Researcher: The target is a bacterial mRNA interferase: MRGSLVTIAMQGDFGKPRPALIIQANQFSEHTSVTVLPITSTLVPAPLLRITLQPDSKNGLQKTSQVMIDKIMTVRCEKVSTAFGSIHADKMVEIERCLAVFLGIVK

The starting design is a 90-residue minibinder: HFTSEELKELLEVMHRLYQRFSENPRLAAMIERILKRALDVVFAGPNATPEAERALRADIEAFIREFEAEGLPSPETAEDEAFLRRLADQ

This is the structural model for those sequences.
């Protein structure tokens, strides 16, 4: 579901799960894959590419984290956990705007 | 009245300055506010109000004043500073 925070299985050393934000529109939820933005707790001062989320009970994050606008990825649904939280609507708007700028679709 | 090209350049300039001055909390907060207001104007498009544009201009002016007061102007930021002054003066 768009706006859900989930854990995804990543390729790489140790295969550690990573939190991610679902950005795929709900009308495509029956698709075999899902498009997400990964979330990191390694903070970088790049306000158009890294959107900071403070932990709270709604989003379910345990520490200050950043949504990575420039790291869009599509993963198969079987690699995605059940949601552990959801993003606030005002933050989702901020993310959507930064995505549009990054993708060059703002006129 | 801001053109689309001016707003795109403003986003780039503010992103660049944030990366250089992010450890200055006052400047970082001012840049974050400018970025938010600039994005609001971008997405309002032709519906951007004169009030929204005046607020953005005022925040740019306030940033320039603070930047100068802290003694931060340098050759490396001169082009960005000149752009911001042009934008604030229109």
């Amino acid at each position: 579901m768009r706006g859900s925070l989930v854990t995804i299985a990543m390729q790489g050393d140790f295969g550690k799960p990573r939190p991610a934000l679902i950005i795929q529109a709900n009308q495509f939820s029956e698709h075999t894959s899902v498009t997400v933005l990964p979330i990191t707790s390694t903070l970088v001062p790049a306000p158009l590419l890294r959107i900071t989320l403070q932990p709270d009970s709604k989003n379910g994050l345990q520490k200050t984290s950043q949504v990575m606008i420039d790291k869009i990825m599509t993963v198969r649904c079987e690699k995605v956990s059940t949601a552990f939280g959801s993003i606030h609507a005002d933050k989702m708007v901020e993310i959507e705007r930064c995505l549009a700028v990054f993708l060059g679709i703002v006129k | 009245h801001f053109t689309s090209e001016e707003l795109k350049e403003l986003l780039e300039v503010m992103h660049r300055l944030y990366q250089r001055f992010s450890e200055n909390p006052r400047l970082a907060a001012m840049i974050e506010r400018i970025l938010k207001r600039a994005l609001d104007v971008v997405f309002a498009g032709p519906n951007a109000t004169p009030e929204a544009e005046r607020a953005l201009r005022a925040d740019i002016e306030a940033f320039i004043r603070e930047f100068e007061a802290e003694g931060l102007p340098s050759p490396e930021t001169a082009e960005d500073e000149a752009f911001l002054r042009r934008l604030a003066d229109q």

What does the site look like?

Modeller: The target offers a loop running from Pro45 to Leu49, a helix bearing Arg97, Cys98, Ala100 and Val101, and a tail ending in Val106 and Lys107. Binder residues His15, Tyr18, Ser22 and Leu35 cover the loop. The binder's Leu11, Asp40 and Phe43 meet the helix, while its Ser4, Val42 and Phe43 reach the tail. All structures and binding outcomes here are computed rather than measured.

Researcher: Take the best design so far as the baseline for each candidate. Would Q19Y count as an affinity-maturing change?

Modeller: No, it erodes predicted affinity. Gln19, in binder helix 1, only grazes target Pro45 and Ala46. The tyrosine candidate cannot be placed reliably, so contacts do not explain the loss.

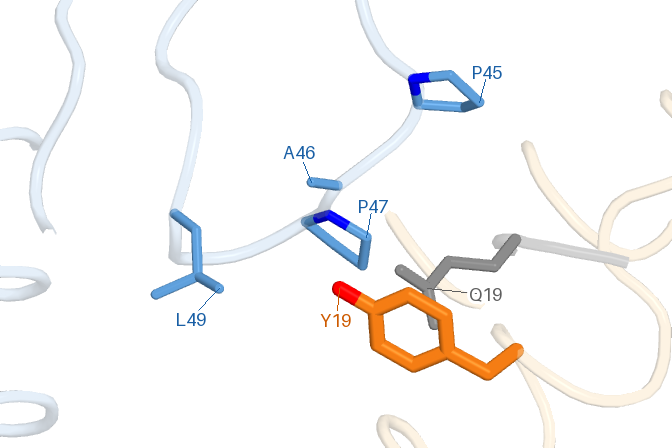
Q19Y near target Pro45, Ala46, Pro47 and Leu49, with the old side chain gray, the new one orange and target residues blue. Throughout, dashed lines are the polar contacts of just the one model drawn; the description keeps to bonds found in a majority of the models.

Researcher: Will F43Y let the binder engage the target more strongly?

Modeller: No, less strongly, by prediction. Phe43, in binder helix 2, rests against target Arg97, Ala100 and Val106. Tyrosine leaves the binding mode uncertain, perhaps because its hydroxyl is costly to bury there.

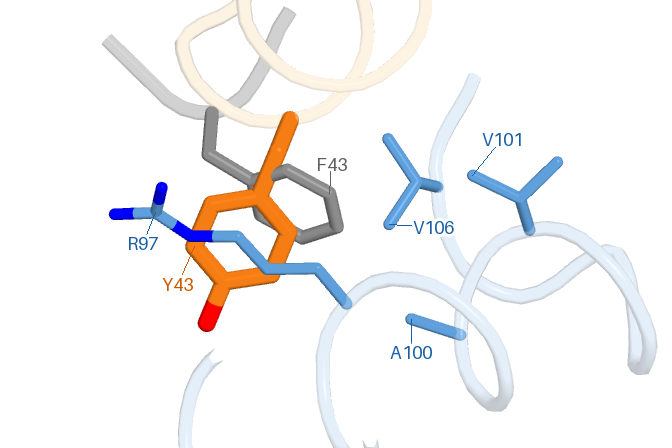
F43Y beside target Arg97, Ala100, Val101 and Val106.

Researcher: I need a binder at least as good as the baseline. Does D40W clear that bar?

Modeller: No, it is predicted to fall short. Asp40, in binder helix 2, forms a salt bridge with target Arg97. Tryptophan gives no dependable structure, and losing the charge pair is a plausible cause.

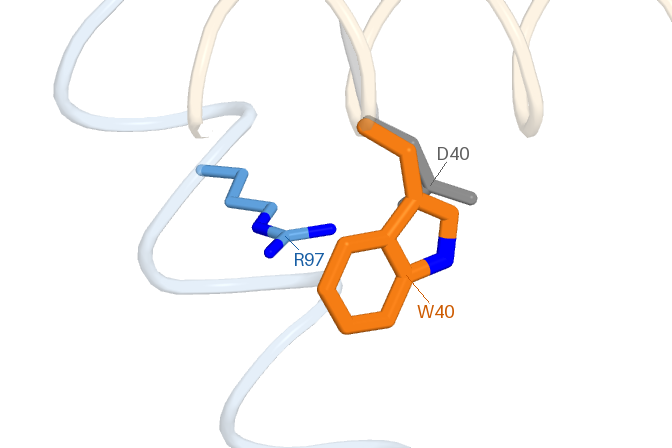
D40W near target Arg97, with the candidate laid onto the baseline's pose.

Researcher: I'm tempted to drop F43L. Would I miss a better binder?

Modeller: No, drop it; predicted binding declines. The candidate has no clear placement. Leucine is hydrophobic, but probably cannot span target Arg97, Ala100 and Val106 as the flat ring does.

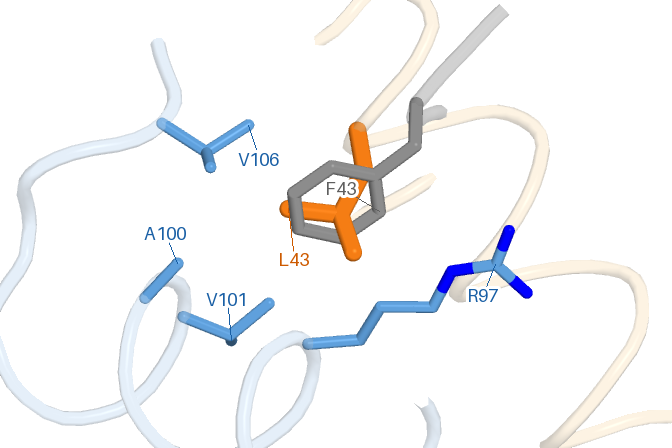
F43L among target Arg97, Ala100, Val101 and Val106.

Researcher: Tag L39N as better, worse or a tie.

Modeller: Worse, as modelled. Leu39, in binder helix 2, lightly brushes target Arg97, Cys98 and Val101. With asparagine the complex is uncertain, and a short polar amide may be a poor partner for this largely nonpolar patch.

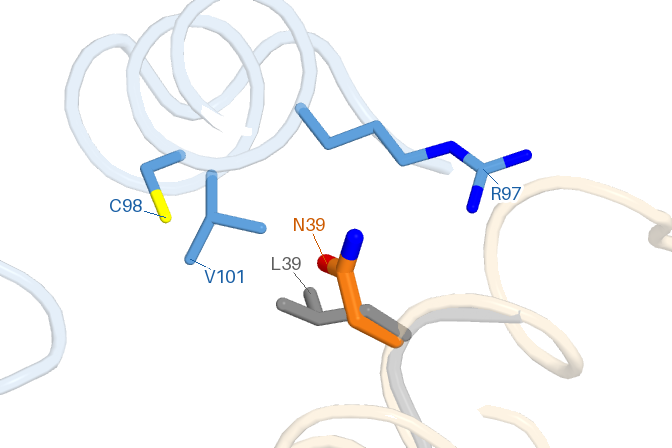
L39N laid onto the baseline's pose, near target Arg97, Cys98 and Val101.

Researcher: Would L39M mature affinity?

Modeller: Yes, predicted affinity rises sharply. Methionine settles against target Cys98 and Val101, probably because its longer, flexible chain closes a gap that leucine leaves. The gain comes despite binder Val42 loosening from target Val106. L39M joins the baseline.

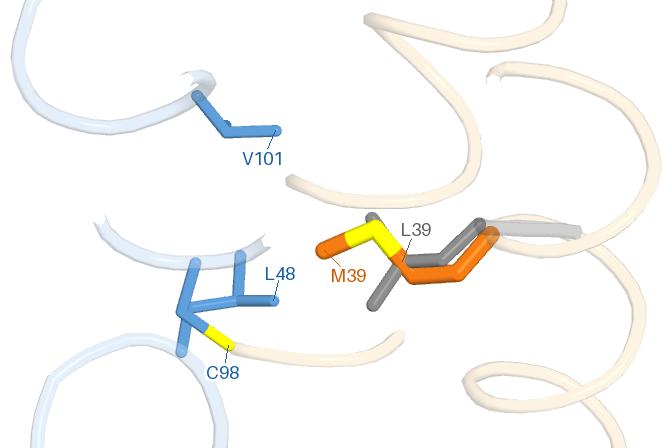
L39M beside target Leu48, Cys98 and Val101.

Researcher: Will V42L make the binder hold on more strongly?

Modeller: Yes, far more strongly, by prediction. Val42, in binder helix 2, now hardly reaches target Val106, whereas leucine, a carbon longer, packs against it. Binder Lys8 also gains packing on target Val106, and binder Met39 on target Arg97, suggesting a snugger fit overall. V42L is carried forward.

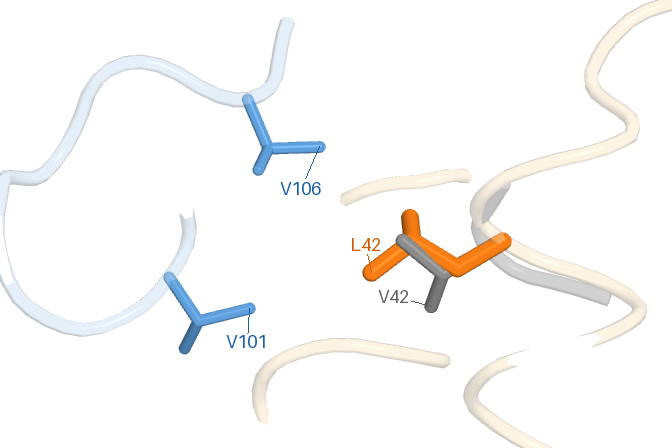
V42L facing target Val101 and Val106.

Researcher: Does F43E at least match this baseline?

Modeller: No, its computed binding falls far short. The binder's Phe43 now contacts target Val101 as well as Arg97, Ala100 and Val106. Glutamate yields no trustworthy arrangement. Despite the nearby arginine, putting a charge against those nonpolar residues is probably costly.

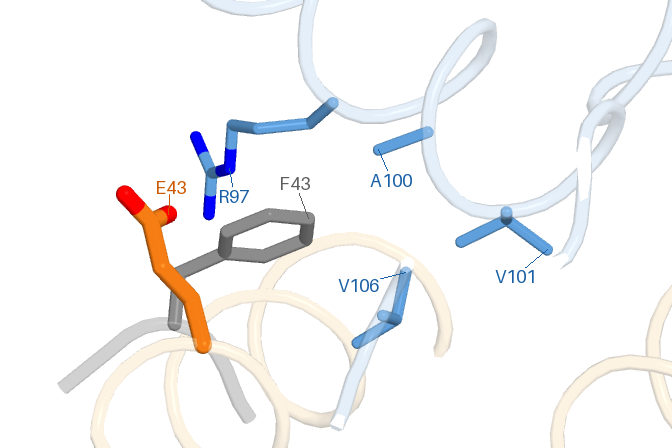
F43E near target Arg97, Ala100, Val101 and Val106.

Researcher: Would dropping K8L mean missing a better binder?

Modeller: No, it is expected to bind about the same. Lys8, in binder helix 1, lies against target Val106 and hydrogen-bonds to its backbone. Leucine exchanges both interactions for contact with target Val101, apparently an even trade. The baseline keeps lysine.

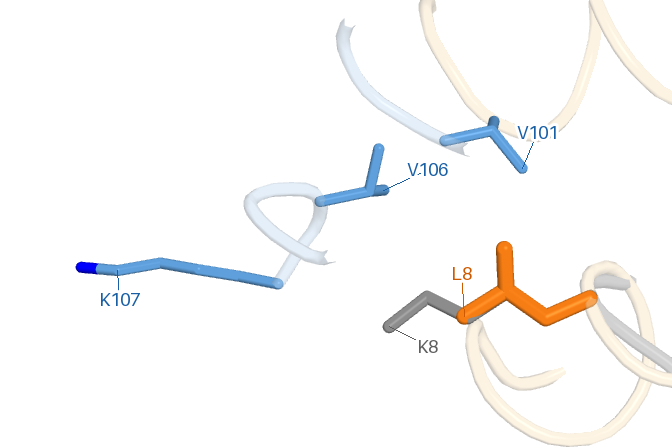
K8L beside target Val101, Val106 and Lys107.

Researcher: Is Y18T better, worse or a tie?

Modeller: Worse, in the prediction. Tyr18, in binder helix 1, leans on target Pro45 and Pro47. Threonine touches both too, but may lack the broad aromatic face that suits proline rings. Elsewhere, binder Leu11 gains target Leu48, while binder Met39 loses target Arg97.

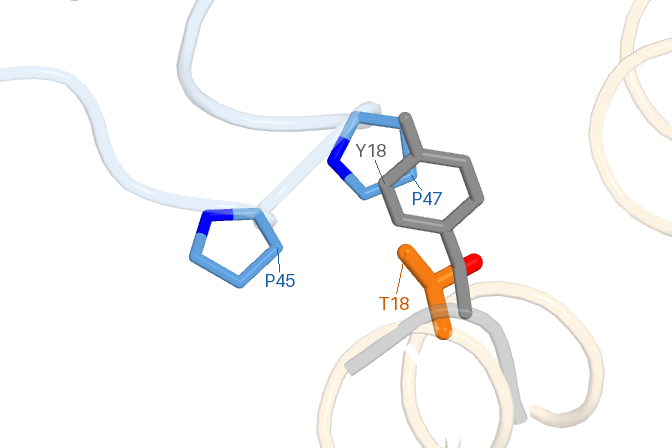
Y18T facing target Pro45 and Pro47.

Researcher: On the current baseline, would F43Y be affinity-maturing?

Modeller: No, it erodes predicted affinity severely. Phenylalanine's fit against target Arg97, Ala100, Val101 and Val106 gives way to an unresolved complex. The binder's Met39 and Leu42 apparently do not help accommodate the hydroxyl.

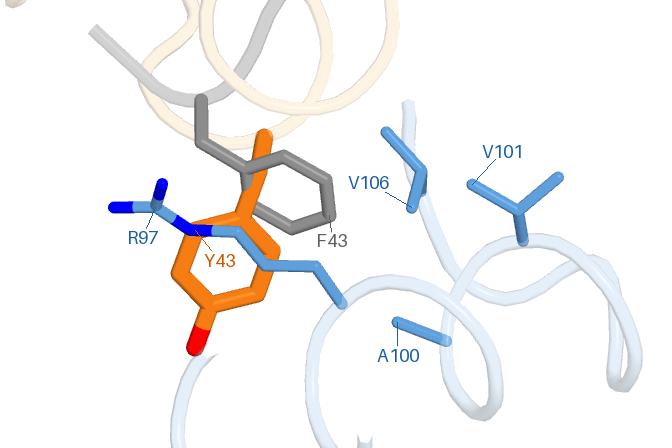
F43Y with target Arg97, Ala100, Val101 and Val106.

Researcher: Will S22H strengthen engagement?

Modeller: Yes, modelled binding is stronger. This binder loop position touches target Pro45 as either serine or histidine. The imidazole ring may cover the proline better, though the unchanged contact leaves that unproven. S22H enters the baseline.

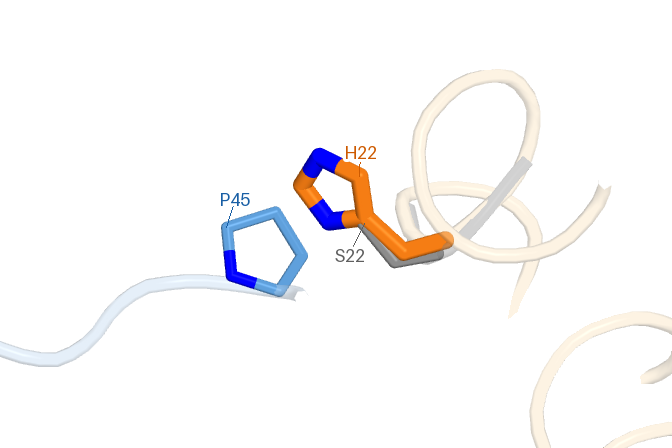
S22H next to target Pro45.

Researcher: Is H15Q at least as good as that baseline?

Modeller: Yes, it is predicted to roughly match it. His15, in binder helix 1, sits against target Ala46, Pro47 and Leu48. Glutamine keeps these contacts and hydrogen-bonds to the backbone of target Leu48, a residue that binder Leu11 now also touches. The new bond may only repay the cost of shedding water. Histidine stays.

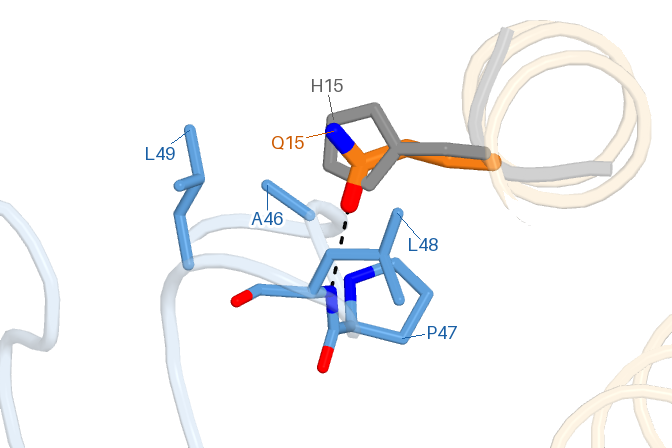
H15Q along target Ala46, Pro47, Leu48 and Leu49.

Researcher: With His22 in the binder, would I miss an improvement by dropping F43Y?

Modeller: No, drop it; predicted binding declines steeply. Again no reliable complex emerges, which suggests that the surface around target Ala100, Val101 and Val106 prefers a ring without a polar tip.

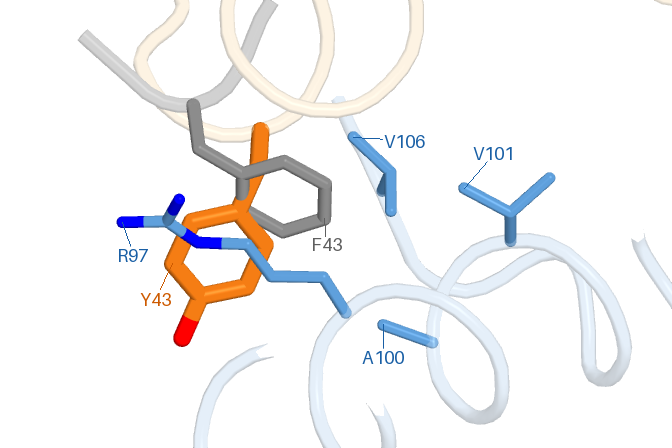
F43Y facing target Arg97, Ala100, Val101 and Val106.

Researcher: How would you tag K8Q: better, worse or a tie?

Modeller: A predicted tie. Glutamine stays against target Val106 but loses lysine's hydrogen bond to its backbone, so that bond seems to contribute little. The baseline is unchanged.

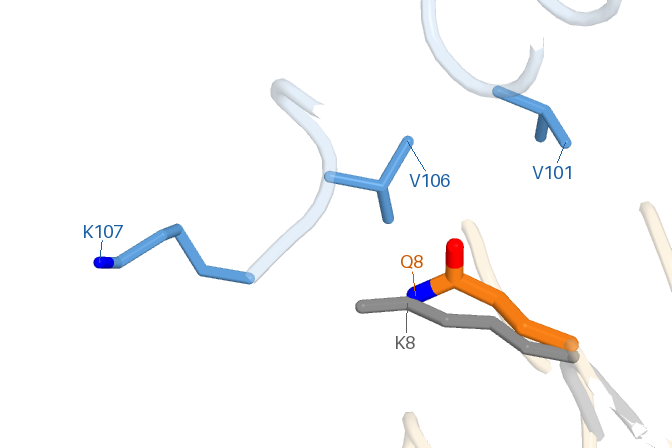
K8Q near target Val101, Val106 and Lys107.

Researcher: Would H22M be considered affinity-maturing?

Modeller: No, computed affinity drops sharply. Methionine still meets target Pro45, but binder His15 loses target Ala46, Pro47 and Leu48. Binder Leu35 gains target Leu48, apparently too little to compensate. The change may alter how the binder sits on the whole loop.

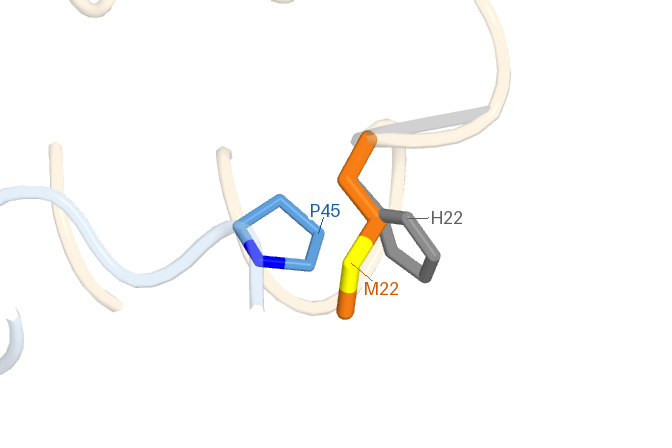
H22M beside target Pro45, with the baseline binder laid onto the candidate's pose.

Researcher: Will H15T let the binder engage more strongly?

Modeller: No, less strongly, as modelled. Threonine keeps target Pro47 but gives up Ala46 and Leu48, although binder Leu11 picks up the latter. Its short, branched side chain probably lacks the reach of histidine or glutamine.

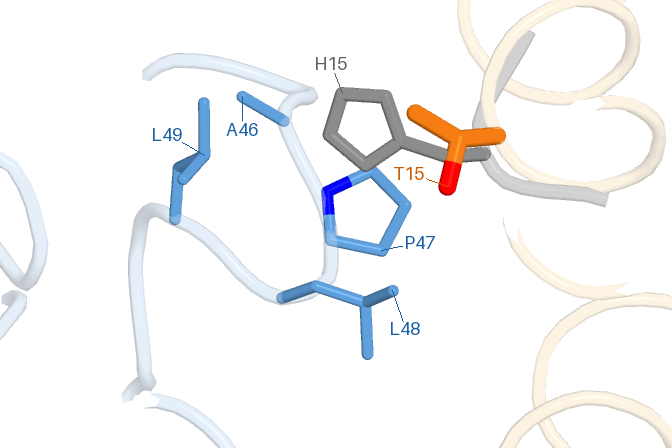
H15T along target Ala46, Pro47, Leu48 and Leu49.

Researcher: Does M39W clear the bar set by the baseline?

Modeller: No, it is predicted to fall far short. The binder's Met39 nestles against target Arg97, Cys98 and Val101, whereas the tryptophan candidate finds no convincing fit. The rigid indole is probably too bulky for that space.

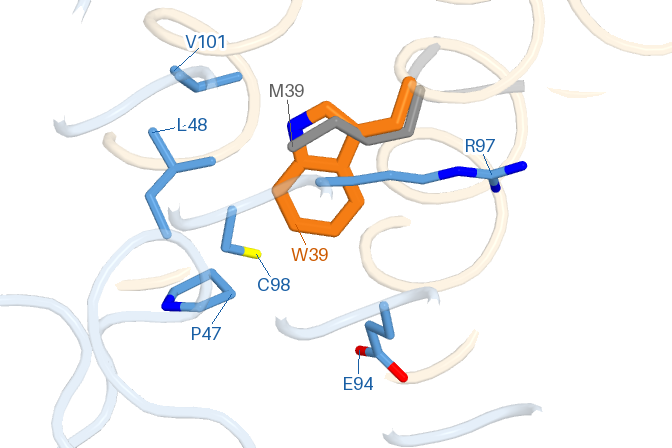
M39W among target Pro47, Leu48, Glu94, Arg97, Cys98 and Val101.

Researcher: Which design ranks highest overall?

Modeller: The one carrying L39M, V42L and S22H, which has a confidently modelled interface and is predicted to bind far better than the start: HFTSEELKELLEVMHRLYQRFHENPRLAAMIERILKRAMDVLFAGPNATPEAERALRADIEAFIREFEAEGLPSPETAEDEAFLRRLADQ

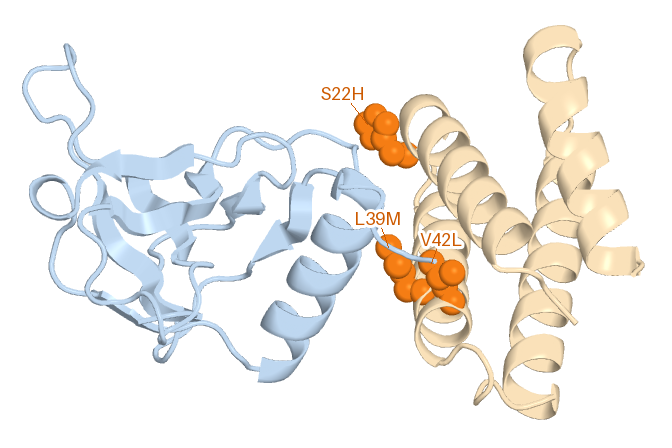
The whole final complex, with the target pale blue, the binder pale orange and the L39M, V42L and S22H side chains as orange spheres.

Researcher: What does this target want from a binder?

Modeller: Against the target's helix and tail, the predictions favor closely fitted hydrophobic side chains on binder helix 2: flexible methionine at 39, leucine at 42 and phenylalanine at 43. They also favor keeping binder Asp40 paired with target Arg97.

Against the target's proline-bearing loop, they favor tyrosine at binder position 18, histidine at 22, and the reach of histidine or glutamine at 15. Binder position 8 is more forgiving, accepting lysine, leucine or glutamine about equally.

The predictions argue against tyrosine, leucine or glutamate at binder position 43, a short polar residue at 39, and bulky tryptophan at 39 or 40. They also disfavor threonine at 15 or 18, tyrosine at 19 and methionine at 22. Side-chain fit appears to matter more here than an additional hydrogen bond to the target's backbone.